# Substitutions in a minibinder against a hemerythrin-like protein

The starting design is an 88-residue helical minibinder that rests its first three helices against a hemerythrin-like domain-containing protein from the Terrabacteria group. All structures here are computed, so every effect on binding is a prediction and not a measurement.

Target: MEQATLGKALELEHRQIDGGIESYLAAADGEAADPAPLRTALAGLRRHIYLEEQFLFPPLQAAGLMGPIFVMLREHGALWRAMDAVEALPSSPLGTTAIRDACTALLALLDAHNSKEEPIIYTQADKVLDAAASAELLDFLAQGTVPDGWVCAAV

Starting binder: MSRLEEAKKFLISFAKDLPYLEELGDDLEGFARFYLSDFSDEEIELITELLYRIREEAIDLEDEEEWIEKAEEIYDEYKEELEELENQ

The two are predicted to dock like this:
Amino acid sequence: MEQATLGKALELEHRQIDGGIESYLAAADGEAADPAPLRTALAGLRRHIYLEEQFLFPPLQAAGLMGPIFVMLREHGALWRAMDAVEALPSSPLGTTAIRDACTALLALLDAHNSKEEPIIYTQADKVLDAAASAELLDFLAQGTVPDGWVCAAV
Amino acid sequence: MSRLEEAKKFLISFAKDLPYLEELGDDLEGFARFYLSDFSDEEIELITELLYRIREEAIDLEDEEEWIEKAEEIYDEYKEELEELENQ
């Protein structure tokens, strides 16, 4: 198990979150969609943002990766607000089209964010974090929880 | 570390990441305030000008070493002014 697995583990979580939102969007028009997969994906995204801001970004910033991390933090704020917009809407029946539009907007933000984060940030994570820091992050990936009331830095 | 040394490291770090920083756009003041939060408004104003100048002057340079040299050159031109502002 080497540093390459940290970057890949983080990418895998991106795909799981994307997949949950996409599954919700795949529901047939006019049916009451099951909100549980969407709720799980959004909770996963909030946890993923917390993990990055608490465990990943600080050592990268200390190693000198400052501009790219500032951009990621700003985008986390936009993602957080987009998730809030989704969660403010009724999940059924009156909110179905509005929720779908909000989820589509969220996925667009995610795609732009992830396409920069994966090649720039995650490749540096594999180089910069030592074994102990990597193990702490992987432990959080497996079973960590977000503190009640935590919000990302840029909100 | 002194504020002068912190400012120098910040400018060099910015220069090293230039290929990845298109997304900062005109938010260089926000970027400086975020990382240099204990600097005065006057220090931030000057550092922000230096960030813009580094980006403008490095745009035609070919590699990281040249970008770093440009940042050091610009820092050296203004380090006495930064030191004066620190002492206010």

The binder covers mainly the target's helical stretch from M66 to R74. Binder F10, L21, L24, F31 and F34 supply nonpolar packing, S13 and Y35 make hydrogen bonds, and E23 and D27 form salt bridges with target K116 and R74, respectively. Every substitution is in the binder, and each trial is built on and compared with the current lead, the best design so far.

## Trial 1: Y20F, L21F, L24I, D27G

Y20 touches target I120, L21 meets G67 and P68, L24 meets F70 and V71, and D27 lies against F70 while pairing with R74. The variant is much less likely to bind, by the model. F20 adds P68, F21 keeps only G67, and I24 retains its partners. G27 loses its contacts, and binder E23 loses its backbone hydrogen bond to R74. Weaker anchoring at R74 may contribute.

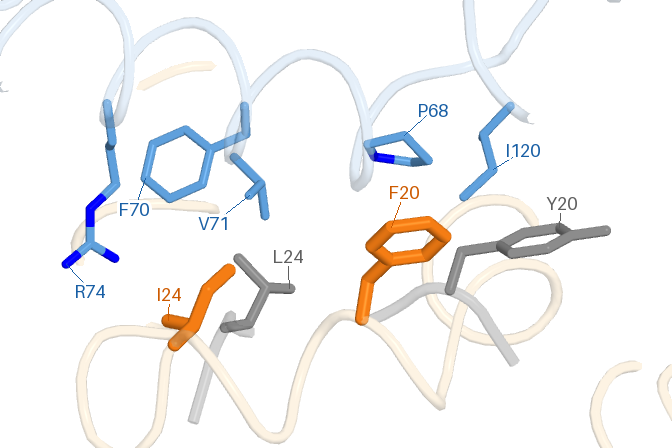
Y20F and L24I near target P68, F70, V71 and I120, with old side chains gray, new ones orange and target residues blue. Dashes in these pictures mark polar contacts in a single prediction; the text follows the consensus of the predictions, so the two can differ.

## Trial 2: D17F, L21A, F34Y, T48V

D17 touches target P68, L21 meets G67 and P68, F34 meets F70 and L73, and T48 has no stable contact. The set is predicted to be helpful and becomes the current lead. F17 covers L65 and P68, Y34 keeps its partners, and A21 and V48 make no lasting contact. Binder S13 gains a hydrogen bond to the M66 backbone, and Y20 reaches P68. A ring plausibly suits this nonpolar patch better than a carboxylate, though no substitution is isolated.

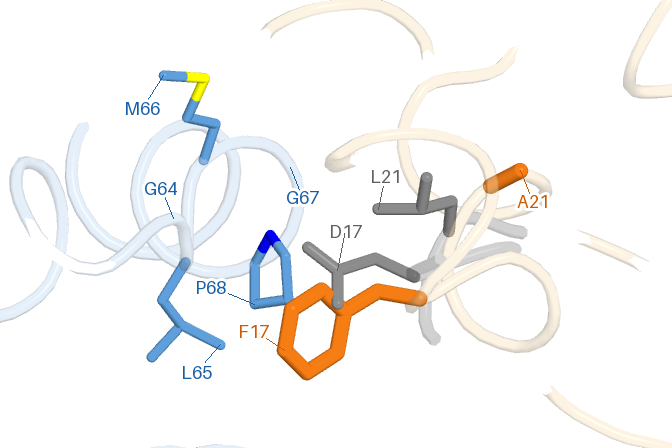
D17F and L21A beside target residues G64 to P68.

## Trial 3: D27W, G30Y

D27 engages target F70 and R74, while G30 only grazes F70. The calculation strongly disfavors the pair and finds no reliable binding arrangement. Two large rings may crowd F70, and tryptophan cannot form the salt bridge.

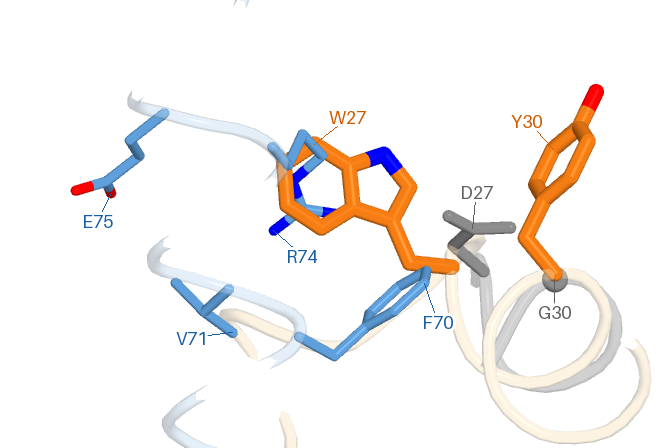
D27W and G30Y, overlaid on the earlier pose, near target F70, V71, R74 and E75.

## Trial 4: D27Q, Y34F

D27 pairs with target R74, and Y34 lies against F70 and L73. The variant comes out far behind in the prediction, with its placement uncertain. Losing either the charge or the hydroxyl could be responsible.

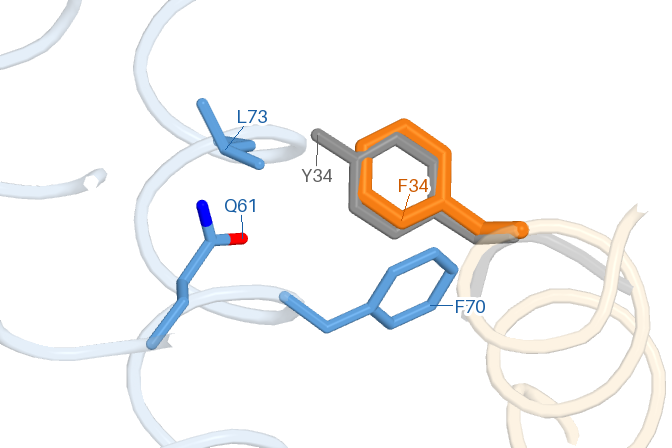
Y34F, overlaid on the earlier pose, near target Q61, F70 and L73.

## Trial 5: S13I, E23D, L24Y, F31W

S13 hydrogen-bonds to the target backbone at G64 and M66, and E23 pairs with K116. L24 covers F70 and V71, and F31 covers M66, G67 and F70. The combination is predicted to be very harmful, and the model cannot place it with confidence. It removes a hydroxyl, shortens an acid and enlarges two central side chains, any of which might spoil the fit.

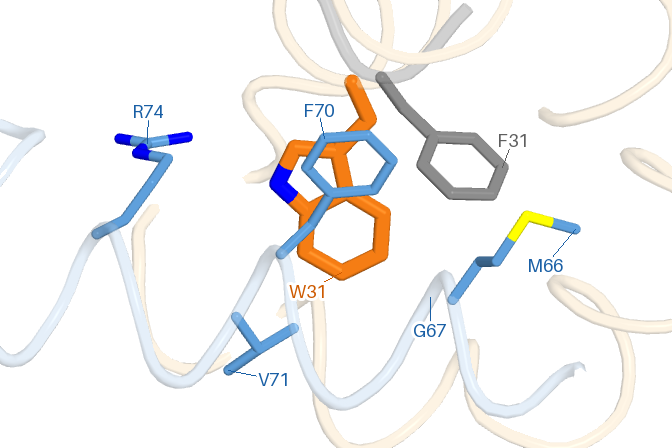
F31W near target M66, G67, F70, V71 and R74.

## Trial 6: L24V, F31L

L24 and F31 together span target M66, G67, F70 and V71. The variant is less likely to bind, by the model. Both replacements touch only F70, and binder D27 loses its salt bridge. The smaller side chains probably leave the center underfilled.

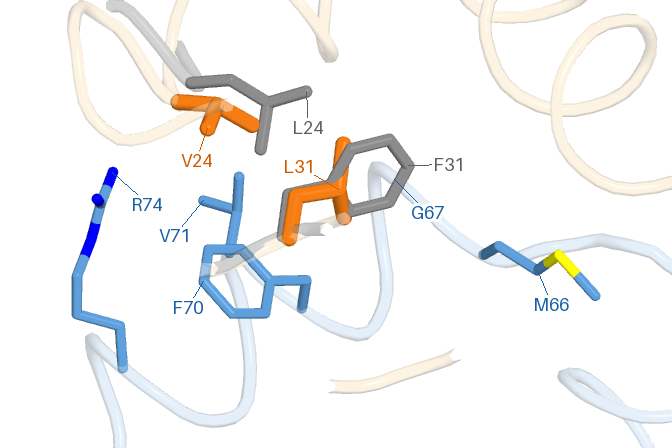
L24V and F31L near target M66, G67, F70, V71 and R74.

## Trial 7: L24M, Y35F

L24 rests on target F70 and V71, while Y35 hydrogen-bonds to Q61 and the M66 backbone. The calculation disfavors the pair, and the binder adopts a different pose. M24 now meets G67, P68 and V71, and F35 moves to L65, I120 and Q124. The missing hydroxyl may have helped fix the orientation.

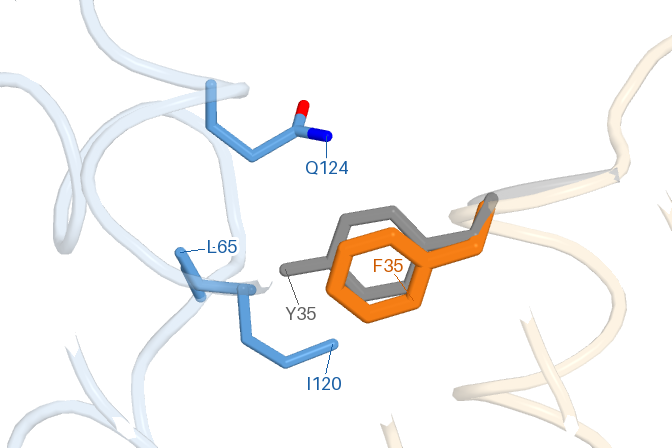
Y35F near target L65, I120 and Q124, with the old binder overlaid on the new pose.

## Trial 8: S13N, Y34F

S13 bonds to the backbone of target G64 and M66, and Y34 touches F70 and L73. The pair is predicted to be harmless but no advance, so the current lead stays. N13 touches the same residues without hydrogen bonds, and F34 keeps its partners. Binder F17 gains G64 and Y35 gains F70, perhaps compensating. Tolerance of Y34F here points to D27Q as the likelier problem in trial 4.

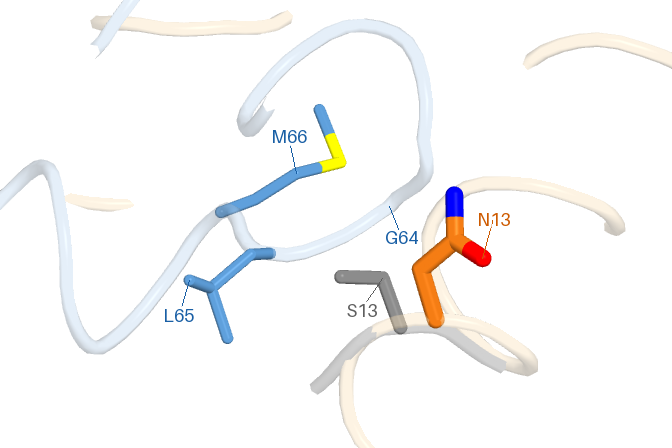
S13N beside target G64, L65 and M66.

## Trial 9: D26E

D26 sits in a binder loop with no stable target contact. Lengthening it puts the design far behind in the prediction. E26 also makes no lasting contact, yet binder Y20 loses P68 and Y35 loses its hydrogen bond to Q61. Direct contacts do not explain this, though the loop may help position the helices.

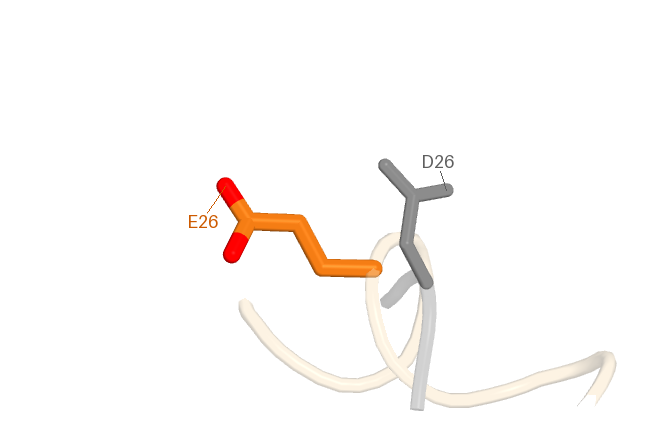
D26E, with no target residue close enough to be drawn.

## Trial 10: Y35F

Y35 lies against target Q61 and M66 and hydrogen-bonds to both. Removing only its hydroxyl is predicted to be very harmful. F35 extends its packing to I69 and F70 but cannot make those bonds, and binder L24 loses V71. Extra nonpolar contact apparently does not replace a directional anchor.

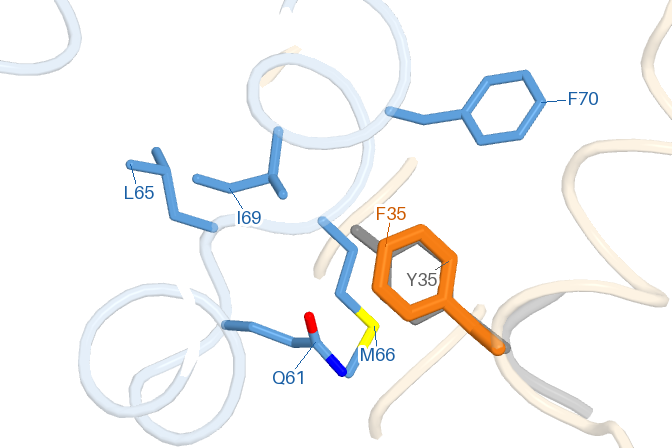
Y35F among target Q61, L65, M66, I69 and F70.

## Trial 11: F10M, F17L, E23S, L24F

F10 touches target M66, F17 covers L65 and P68, E23 engages V71, R74 and K116, and L24 meets F70 and V71. By the model, the variant is far less likely to bind. M10 and L17 keep their partners, but S23 only brushes K116. F24 leaves F70 and spreads over P68, V71, M72, K116 and I120, while binder Y20 loses P68. The lost salt bridge and the rearranged packing are both plausible causes.

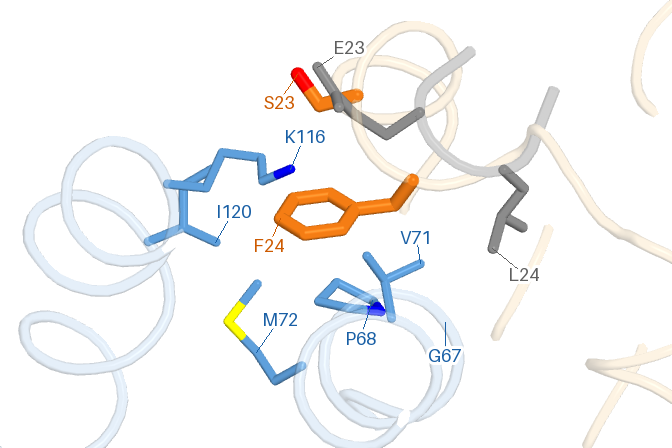
L24F and E23S near target P68, V71, M72, K116 and I120, with the old binder overlaid on the new pose.

## Trial 12: Y34M

Y34 lies against target F70 and L73. Methionine here is disfavored by the calculation. M34 reaches the same residues, but binder D27 loses its salt bridge to R74. Since phenylalanine is tolerated in trial 8, a rigid ring may be what this position needs.

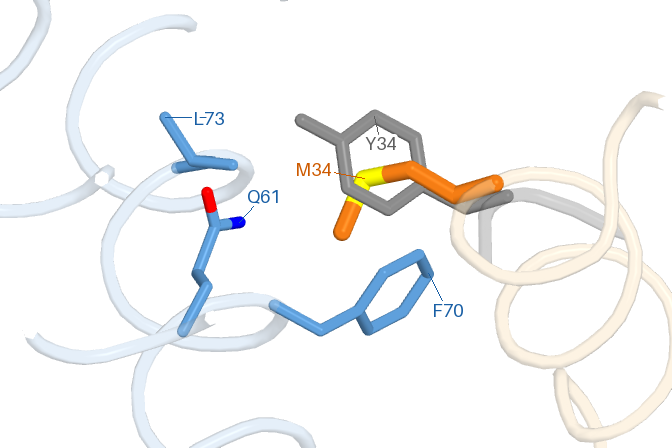
Y34M near target Q61, F70 and L73.

## Trial 13: K9R, R55Y

K9 hydrogen-bonds to the backbone of target A62, and R55, on the fourth helix, has no stable contact. The pair comes out ahead in the prediction and becomes the current lead. R9 bonds to the backbone of both Q61 and A62 and lies against M66, while Y55 stays off the interface. Arginine's branched hydrogen-bond donors likely suit the carbonyls at this helix end, although R55Y may also contribute.

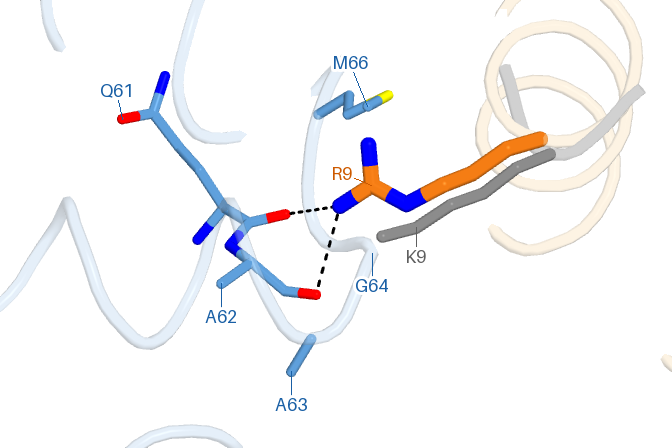
K9R beside target Q61, A62, A63, G64 and M66.

## Trial 14: Y20D, L24Y, D27K, F31V

Y20 now covers target P68, V71 and I120, and L24 meets F70 and V71. D27 touches F70, with no salt bridge in the current lead, and F31 spans M66, G67 and F70. The set is strongly disfavored by the calculation, which yields no dependable pose. An acid facing nonpolar surface, a lysine near R74 and reshaped central packing could each be costly.

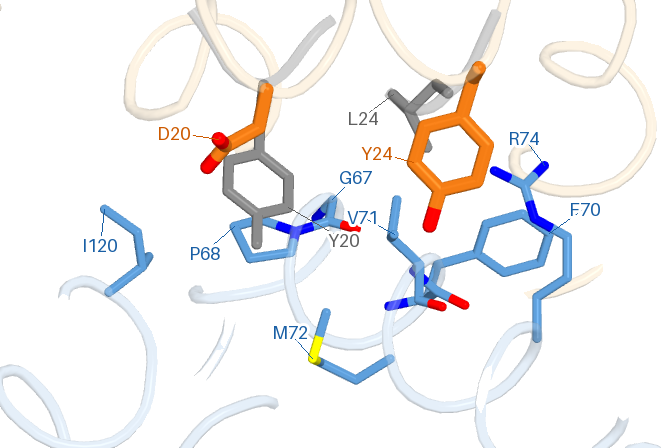
L24Y and Y20D, overlaid on the earlier pose, near target P68, F70, V71, R74 and I120.

## Trial 15: Y20W

Y20 rests on target P68, V71 and I120. With tryptophan here, the design is more likely to bind, by the model, and becomes the current lead. W20 keeps those partners and adds M72 and K116, while binder L24 gains a backbone hydrogen bond to R74. The larger ring probably fills the space between two target helices more completely.

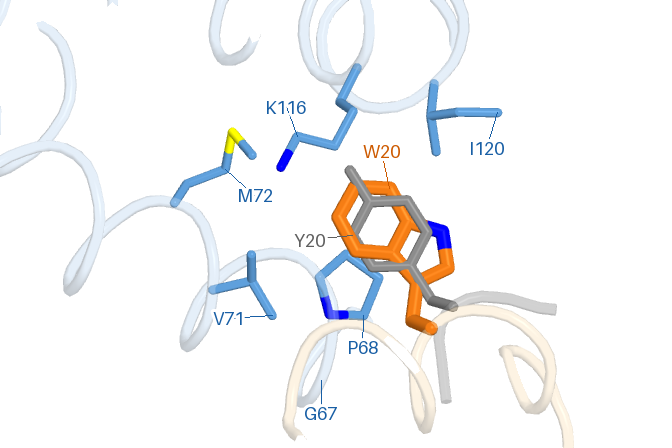
Y20W among target G67, P68, V71, M72, K116 and I120.

## Trial 16: R9Y, S13M, W20A, Y35L

R9, S13 and Y35 hydrogen-bond along the target from Q61 to M66, and W20 spans the patch around V71 and I120. The variant falls far behind in the prediction and has no trustworthy placement. Removing polar anchors and the large ring together probably leaves too little to hold it.

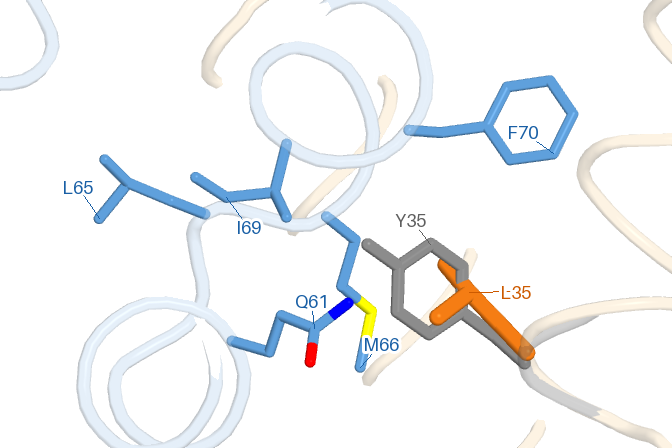
Y35L, overlaid on the earlier pose, near target Q61, L65, M66, I69 and F70.

## Trial 17: F10L

F10 touches target M66. Leucine is predicted to be harmless, with no clear gain, so the current lead keeps F10. L10 makes the same contact, suggesting that it does not require a ring.

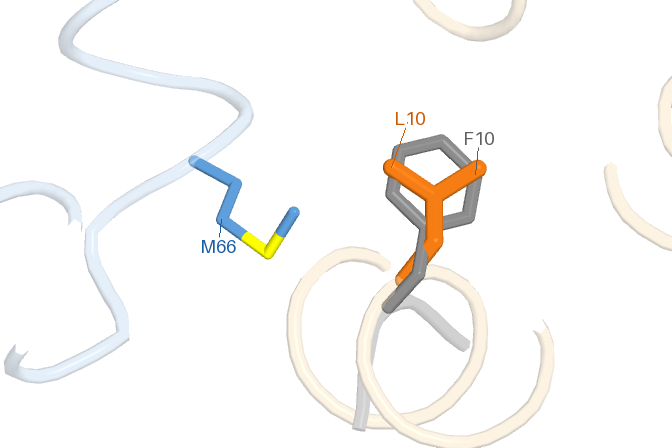
F10L beside target M66.

## The resulting design

The best design is that of trial 15, carrying K9R, D17F, Y20W, L21A, F34Y, T48V and R55Y. Its interface is modeled with confidence, and it comes out far ahead of the start in the prediction.

Final binder: MSRLEEAKRFLISFAKFLPWAEELGDDLEGFARYYLSDFSDEEIELIVELLYRIYEEAIDLEDEEEWIEKAEEIYDEYKEELEELENQ

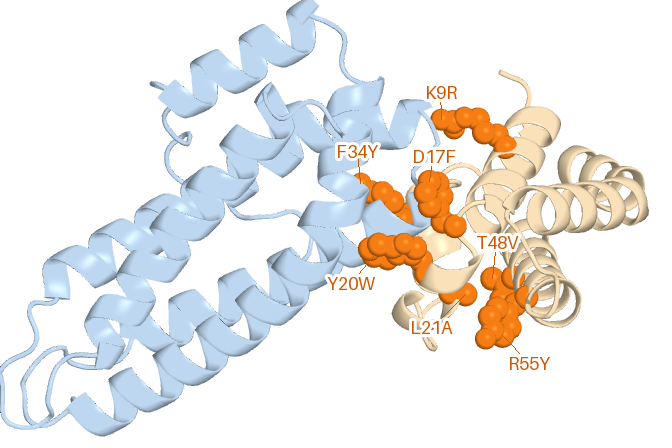
The final complex, with the target pale blue, the binder pale orange and side chains that differ from the start as orange spheres.

## What the target wants

The predictions favor nonpolar cover of the target from L65 to L73, bordered by hydrogen bonds. The clearest preferences are tryptophan at binder position 20, reaching M72 and I120, and tyrosine at 35, bonding to target Q61 and M66. Binder L24 and F31 fill the center around target F70, position 34 appears to want an aromatic ring, and position 10 accepts phenylalanine or leucine. Evidence from combined substitutions supports binder F17 over target L65 and P68, R9 against the target backbone, a small polar residue at 13, and E23 opposite target K116.

The predictions argue against removing the hydroxyl of binder Y35, resizing L24 and F31, or altering the loop aspartates D26 and D27. Only D26 is tested alone, and D27 lacks its salt bridge in the final design, so their value may lie partly in shaping the loop.